Minibinder design against glutathione peroxidase

The binder covers a surface of glutathione peroxidase made mostly of loops, along with a short stretch of helix. This surface offers a tryptophan, two phenylalanines, a patch of glycine, leucine and proline, and two lysines. The 68-residue binder meets it with a loop and two helices.

Target sequence: MNTTKTDIYQLSLDLAQGGSINLADLRNNPVLIVNTATRCGLAPQFEGLEELHQEFFARGLRVIGLPSNQFADQEPETDETVTQVCKLNHGVTFPLTKKVLVNGPQTHPLLVTLKEAAPGFLGARDLKWNFTKFLIWPGAHKIKRYAPTTKPQAIRKDIRRALEASS

Starting binder sequence: RRPKGSTAYGLTLEEAREAAIGFLEYLDEFRKAGNTKNYNLLKADYDELMKDIEYMEEEAAEEEEENQ

Co-folded model of the target and the binder:
Amino acid sequence: MNTTKTDIYQLSLDLAQGGSINLADLRNNPVLIVNTATRCGLAPQFEGLEELHQEFFARGLRVIGLPSNQFADQEPETDETVTQVCKLNHGVTFPLTKKVLVNGPQTHPLLVTLKEAAPGFLGARDLKWNFTKFLIWPGAHKIKRYAPTTKPQAIRKDIRRALEASS
Amino acid sequence: RRPKGSTAYGLTLEEAREAAIGFLEYLDEFRKAGNTKNYNLLKADYDELMKDIEYMEEEAAEEEEENQ
């Protein structure tokens, strides 16, 4: 495949509650991207992701959830309801985008780039379940993928390293 | 065979085995905590994953026999 690690900082993310995030504005921030689902047995991970958001936001971490219904139809919320549901059920305060596709020909452009820059185990590119994570170091000089079953707290060490690299 | 578009997650056999271990750890935690809702949700996914693993293991065994 002749795809390149595209400059993700040319992309923007449409937010569920309206507005957008221009990724160029986050060039100097570590960014944690997570495909999410509210009706998944792994949904308690929302709380661990919120802990990372609360712990590291002031130091520069940005956590962004990308809701997707592609795994077992486990994201039934609409763009208009998903943020409130995540807030009420899990205390989420980090932004959620509008619902996206994460695999197949209409995969969101950010996930196309991330999958190619940070392939999974043995080179697999497709996301394998809800709560796959990608940590983007400042400037996107490093991008790391974490499995669905990796608990958010296991990412803390890499987040600290990415924050140190930004200084 | 895994139906495309409904329960197919694109895992290799090794990835599926790793995910199954991770799911079991979560299921044990949910059981001990009395978190029935999340236990039941993940158990359904775990059971489908185990069916896929068994299917892939049968395919691998058949391929190995054909190559001997």
């Amino acid at each position: 495949m002749n795809t390149t690690k595209t400059d993700i900082y040319q992309l923007s993310l449409d937010l569920a509650q309206g507005g957008s995030i221009n990724l160029a504005d986050l060039r100097n921030n570590p960014v944690l991207i997570v495909n999410t689902a509210t009706r998944c047995g792994l949904a308690p991970q929302f709380e661990g992701l919120e802990e990372l958001h609360q712990e590291f936001f002031a130091r520069g971490l940005r956590v962004i959830g990308l809701p997707s219904n592609q795994f077992a139809d486990q994201e039934p919320e609409t763009d208009e309801t998903v943020t409130q549901v995540c807030k009420l059920n899990h205390g989420v305060t980090f932004p959620l985008t509008k619902k996206v596709l994460v695999n197949g020909p209409q995969t969101h452009p950010l996930l196309v780039t991330l999958k190619e820059a940070a392939p999974g185990f043995l080179g697999a590119r497709d996301l394998k379940w809800n709560f796959t994570k990608f940590l983007i170091w400042p400037g996107a000089h490093k991008i790391k993928r974490y499995a669905p079953t990796t608990k958010p707290q296991a990412i803390r060490k890499d987040i600290r390293r990415a924050l140190e690299a930004s200084s | 065979r895994r139906p495309k578009g409904s329960t197919a997650y694109g895992l290799t056999l090794e990835e599926a085995r790793e995910a199954a271990i991770g799911f079991l750890e979560y299921l044990d935690e949910f059981r001990k905590a009395g978190n029935t809702k999340n236990y039941n949700l993940l158990k359904a996914d775990y059971d489908e994953l185990m069916k896929d693993i068994e299917y892939m293991e049968e395919e691998a065994a058949e391929e190995e026999e054909e190559n001997q």

All structures here are models, and the changes in binding estimated from them have not been checked by experiment.

Candidate 1. The replacement is Tyr9 to Asp, in the binder's loop, where the tyrosine rests against target Phe71 and Trp129. Predicted affinity falls. The variant has no reliable placement on the target, probably because a short, charged side chain is a poor substitute for a ring beside two aromatic residues.

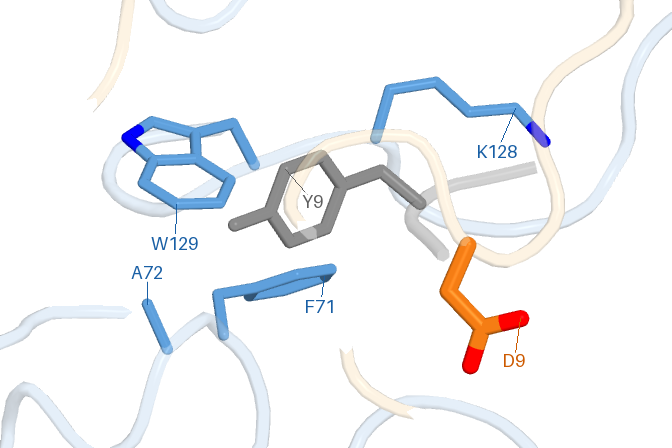
Tyr9 to Asp, with the old side chain in gray, the new one in orange, and target Phe71, Ala72, Lys128 and Trp129 in blue. Throughout, dashed lines are the polar contacts of just the one model drawn; the discussion ignores those that don't recur across predictions.

Candidate 2. Tyr26 to Trp changes a first-helix residue that touches target Leu42, Thr149 and Lys151 and hydrogen bonds to target Gln45. Computed binding goes up, and the replacement is kept. The tryptophan lies against all of these residues and hydrogen bonds to the backbone of Thr149, while binder Glu15 gains contact with target Phe121. The indole likely suits this site by combining a broad face with a hydrogen bond donor.

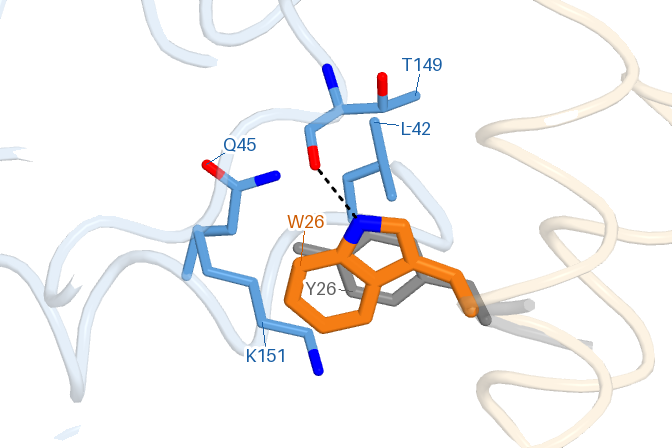
Tyr26 to Trp, with target Leu42, Gln45, Thr149 and Lys151.

Candidate 3. Tyr9 to Pro alters the loop tyrosine, which in the best design so far touches target Phe71, Ala72 and Trp129 and hydrogen bonds to the Ala72 backbone. The change is expected to hurt. Proline makes no lasting contact with the target, presumably because it has neither the ring's reach nor its hydroxyl.

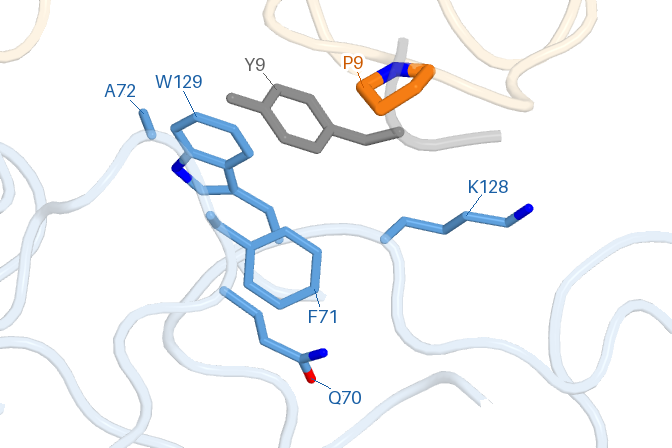
Tyr9 to Pro, with target Gln70, Phe71, Ala72, Lys128 and Trp129.

Candidate 4. Asn38 to Ile replaces a second-helix residue that sits against target Pro44. Predicted affinity falls sharply. No dependable bound arrangement emerges, so the cause is uncertain, but a branched, nonpolar side chain may fit badly this close to the target's helix.

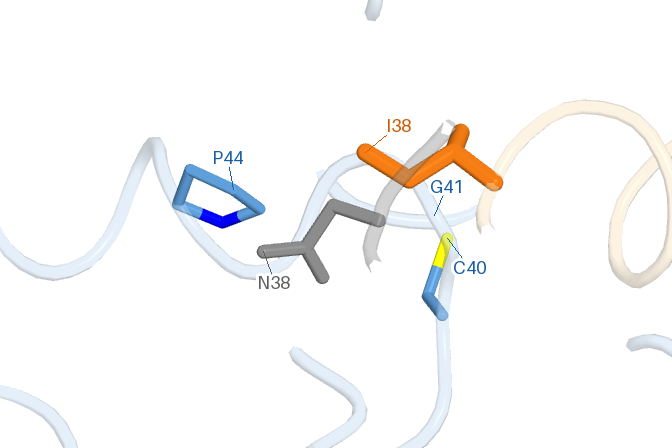
Asn38 to Ile, with target Cys40, Gly41 and Pro44.

Candidate 5. Phe30 to Trp enlarges a first-helix ring that lies on target Gly41 and Pro44. The candidate is far inferior by the score. Its position on the target is unresolved. Glycine and proline may form a surface that accepts a phenyl ring but leaves too little room for an indole.

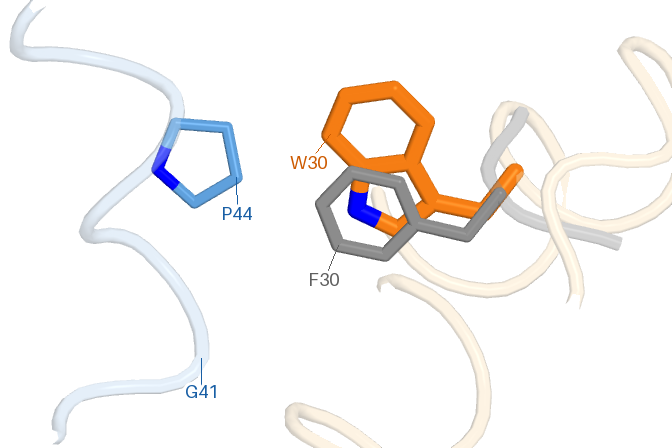
Phe30 to Trp, with target Gly41 and Pro44.

Candidate 6. Asn38 to Leu again changes the binder's asparagine next to target Pro44. Computed binding goes down steeply, and the model cannot place the binder with confidence. Since leucine and isoleucine fare alike, the trouble is probably added bulk or lost polarity rather than where the side chain branches.

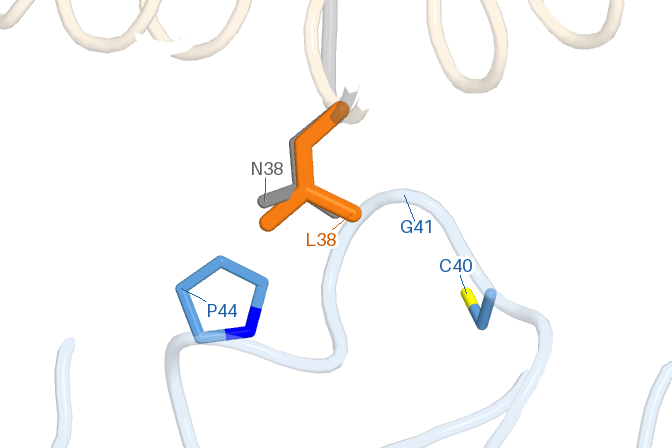
Asn38 to Leu, with the variant overlaid on the earlier design's pose beside target Cys40, Gly41 and Pro44.

Candidate 7. Leu11 to Met changes a loop residue that leans on target Lys128. Predicted affinity rises, making this the best design so far. Methionine touches the same lysine, so the contacts do not explain the gain, although a flexible, unbranched chain might settle against it more easily.

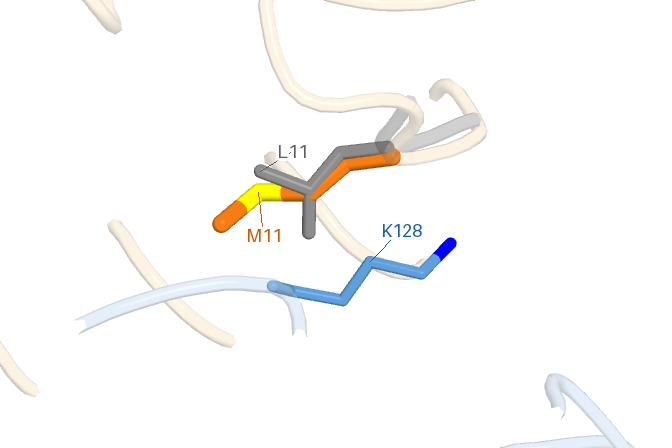
Leu11 to Met, with target Lys128.

Candidate 8. Thr7 to Ile affects a loop residue that has no persistent contact with the target. It is expected to hurt considerably. Isoleucine reaches target Trp129, binder Glu18 meets target Phe121, and binder Leu42 meets target Gly41. However, binder Tyr9 loses target Phe71 and Trp129 and its hydrogen bond to target Ala72. The isoleucine appears to displace a more valuable interaction.

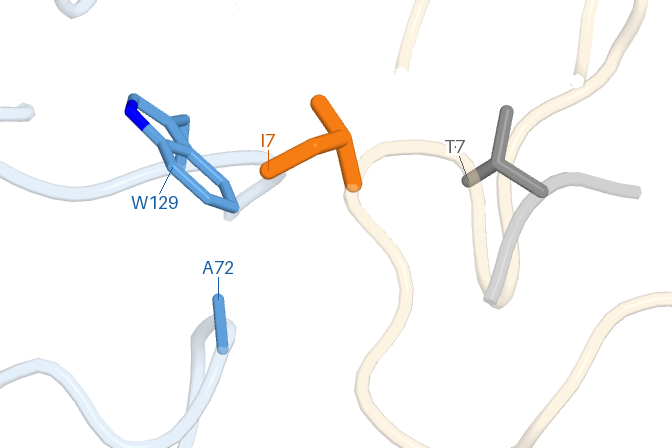
Thr7 to Ile, with the old binder overlaid on the new pose beside target Ala72 and Trp129.

Candidate 9. Glu15 to Arg reverses the charge of a first-helix residue that touches target Phe121 and forms a salt bridge with target Lys128. Computed binding goes down by a wide margin. Arginine still meets Phe121, but the salt bridge is gone, and two neighboring positive charges likely repel.

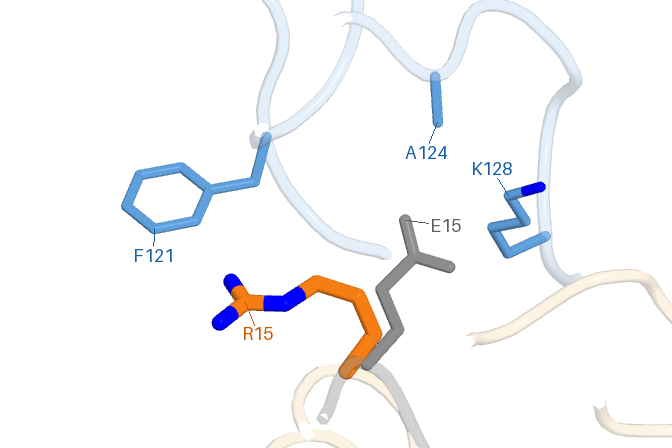
Glu15 to Arg, with target Phe121, Ala124 and Lys128.

Candidate 10. Trp26 to Gln exchanges the binder's indole, which spans target Leu42, Gln45, Thr149 and Lys151, for an amide. Predicted affinity falls a long way, and no convincing complex forms in the model. Glutamine can also donate a hydrogen bond, which suggests that the broad aromatic surface matters here.

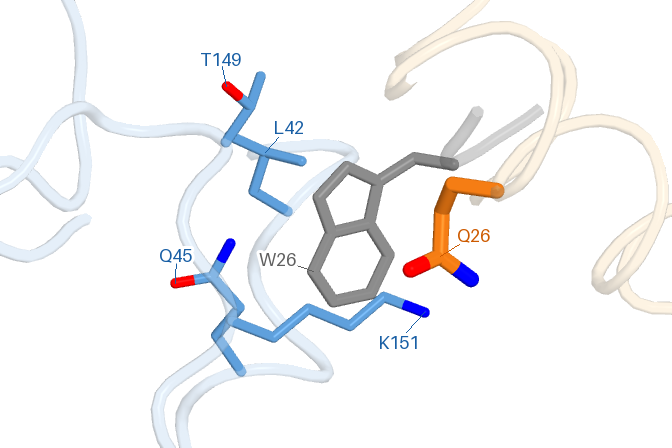
Trp26 to Gln, with target Leu42, Gln45, Thr149 and Lys151.

Candidate 11. Glu14 to Ile changes a first-helix residue that only grazes target Phe121 and Leu122. Computed binding stays about level, so the glutamate remains. Isoleucine does settle against Phe121, but that contact seems to add little.

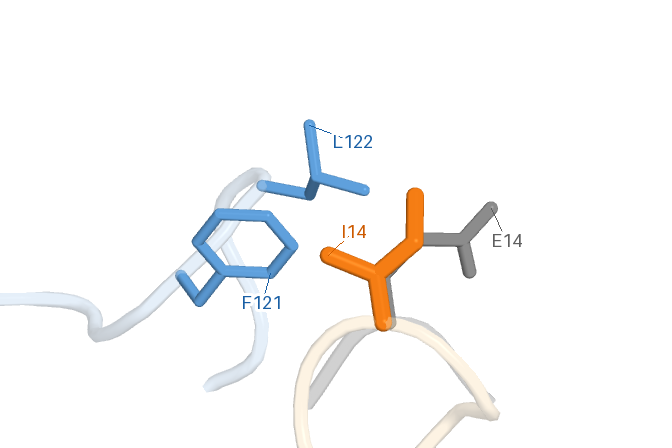
Glu14 to Ile, with target Phe121 and Leu122.

Candidate 12. Trp26 to Asp puts a short acid where the binder's indole touches target Leu42, Gln45, Thr149 and Lys151. By the score, the result is greatly inferior. The binder has no well-defined docking position. Any attraction to Lys151 apparently cannot make up for losing the ring and its hydrogen bond to the target backbone.

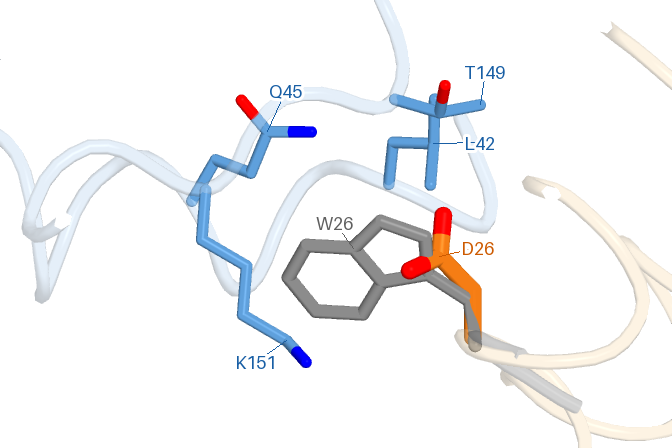
Trp26 to Asp, with the variant overlaid on the earlier design's pose beside target Leu42, Gln45, Thr149 and Lys151.

Candidate 13. Glu15 to Phe places a ring where the binder's glutamate pairs with target Lys128 and touches target Phe121. Predicted affinity falls heavily. Phenylalanine contacts both but cannot form a salt bridge, and binder Tyr9 loses its hold on target Phe71, Trp129 and the Ala72 backbone. Together with the arginine result, this points to a need for negative charge, which may also help position the loop.

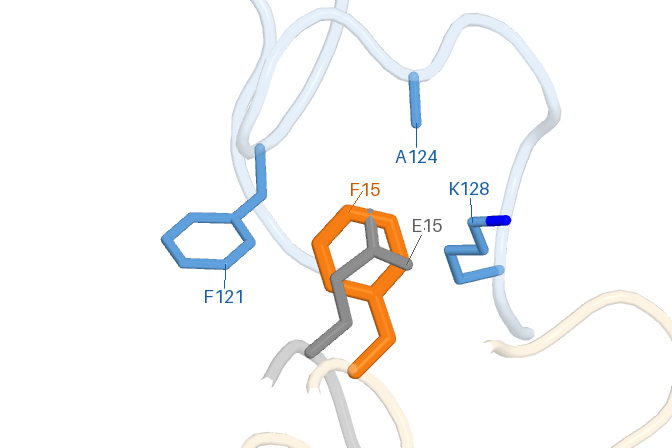
Glu15 to Phe, with target Phe121, Ala124 and Lys128.

Candidate 14. Phe23 to Leu changes a first-helix residue lying against target Trp129 and Thr149. Computed binding goes down. Leucine keeps Thr149 but no longer reaches Trp129, while binder Leu42 picks up target Gly41. The lost contact between aromatic rings is the likely cost.

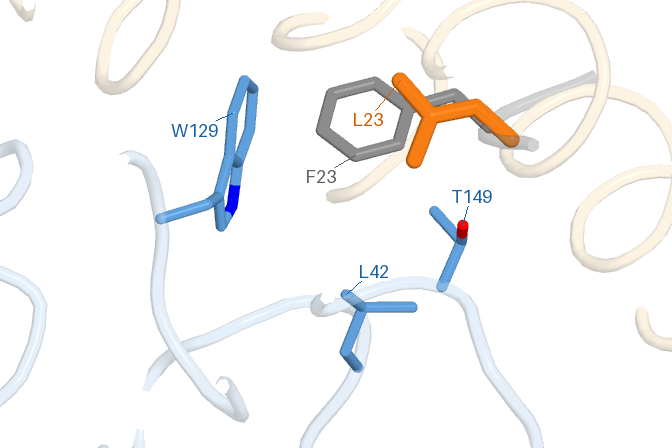
Phe23 to Leu, with target Leu42, Trp129 and Thr149.

Candidate 15. Ala19 to Met lengthens a first-helix side chain that just brushes target Thr149. The candidate is superior by the score and becomes the best design so far. Methionine extends to target Trp129 and Pro148, probably filling nonpolar space that alanine leaves open.

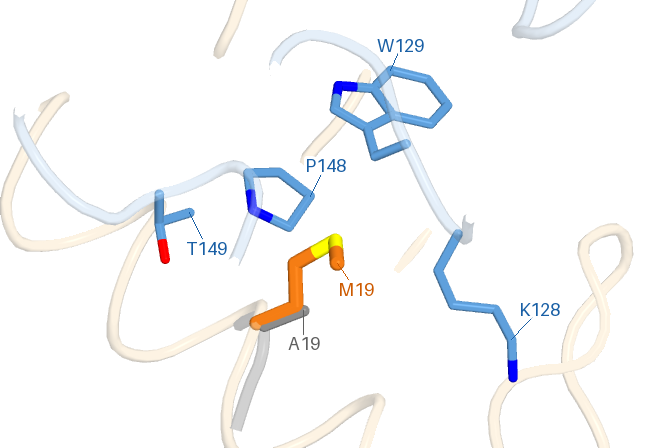
Ala19 to Met, with target Lys128, Trp129, Pro148 and Thr149.

Candidate 16. Glu14 to Ala shortens a binder side chain that now rests on target Phe121. Predicted affinity is essentially unchanged, and the replacement is not kept. Alanine makes no regular contact with the target. As isoleucine is also neutral, this position seems to contribute little.

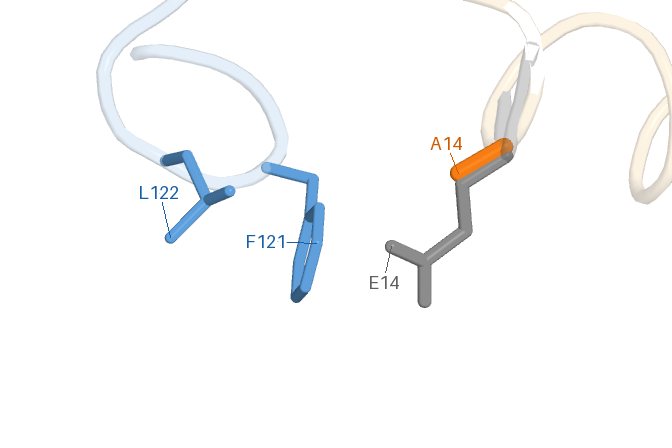
Glu14 to Ala, with target Phe121 and Leu122.

Candidate 17. Leu41 to Met changes a second-helix residue that touches target Gly41. It is expected neither to help nor to hurt, so leucine stays. Methionine spreads across target Arg39, Cys40 and Gly41, but the added contact may be too shallow to repay the cost of ordering a flexible chain.

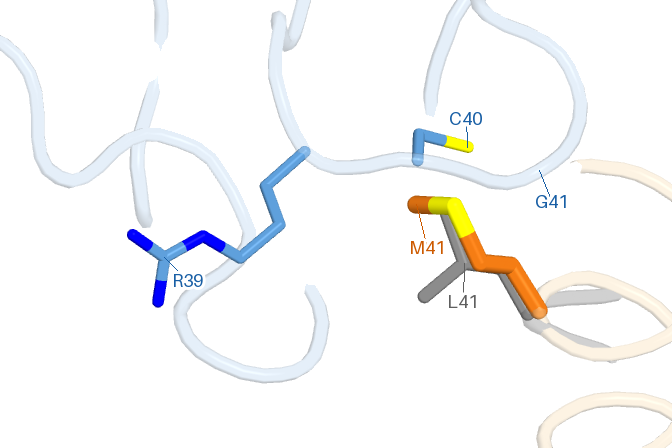
Leu41 to Met, with target Arg39, Cys40 and Gly41.

Candidate 18. Leu42 to Asn, in the binder's second helix, alters a residue that meets the target's own Leu42. Predicted affinity falls. Asparagine touches target Gly41 instead. Binder Phe23 trades target Thr149 for target Leu42, binder Leu41 loses target Gly41, and binder Asp45 gains a hydrogen bond to that glycine's backbone. This rearrangement likely fails to replace the nonpolar contact between the leucines.

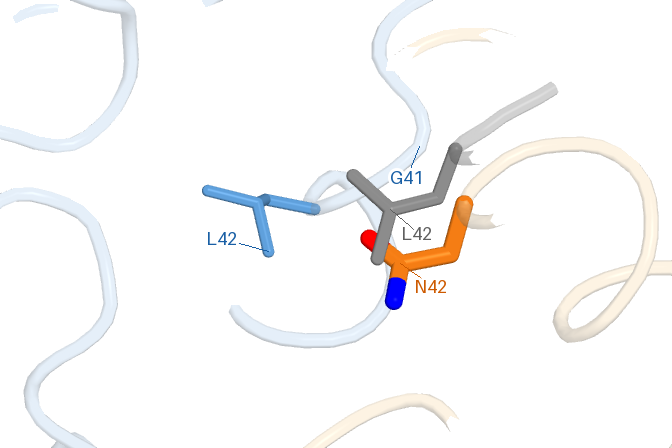
Binder Leu42 to Asn, with target Gly41 and Leu42.

Candidate 19. Glu29 to Asp shortens a first-helix acid that forms a salt bridge with target Lys151. Computed binding holds roughly steady, and the glutamate is retained. Aspartate makes the same bridge, suggesting that the flexible lysine accommodates either length.

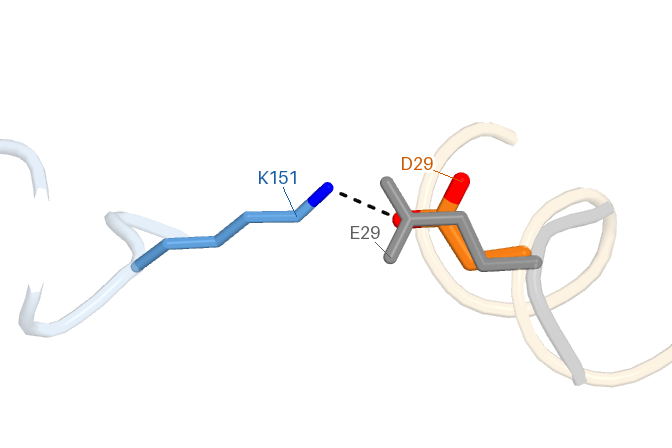
Glu29 to Asp, with target Lys151.

The best design overall is candidate 15, which carries Tyr26 to Trp, Leu11 to Met and Ala19 to Met. Its predicted binding is far better than that of the starting design, and its interface is modeled with confidence.

Final binder sequence: RRPKGSTAYGMTLEEAREMAIGFLEWLDEFRKAGNTKNYNLLKADYDELMKDIEYMEEEAAEEEEENQ

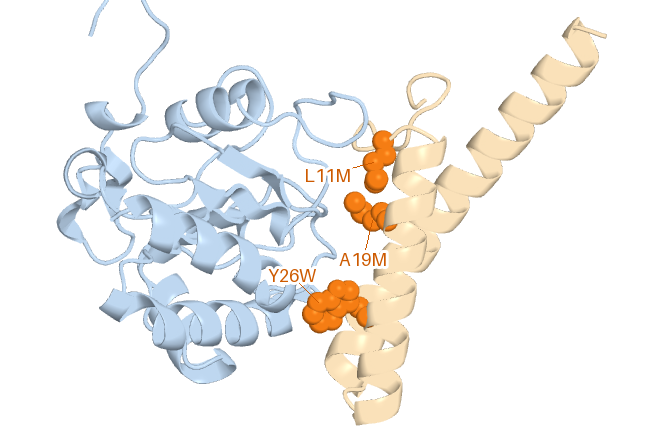
The final complex, with the target in pale blue, the binder in pale orange, and side chains that differ from the start as orange spheres.

The predictions favor a binder that surrounds target Trp129 with aromatic and other nonpolar side chains: Tyr9 from the loop, and Met19 and Phe23 from the first helix. At binder position 26 they favor a large aromatic residue, with tryptophan ahead of tyrosine. Target Lys128 is best met by the negative charge of Glu15, with Met11 alongside. Against target Leu42 and Pro44, the preferred binder residues are the original Phe30, Asn38 and Leu42.

There is more freedom at binder position 14, position 29 accepts either acid, and position 41 accepts leucine or methionine. Binder Asp45 touches target Trp129 and hydrogen bonds to target Gln74, and the backbone of binder Gly10 hydrogen bonds to target Lys128, but no candidate tests either position.

In the binder, the predictions argue against removing the rings at 9, 23 or 26, losing the acid at 15, or putting a small polar residue at 42. They also disfavor tryptophan at 30, leucine or isoleucine at 38, and isoleucine at 7, where new contacts come at the expense of those made by Tyr9.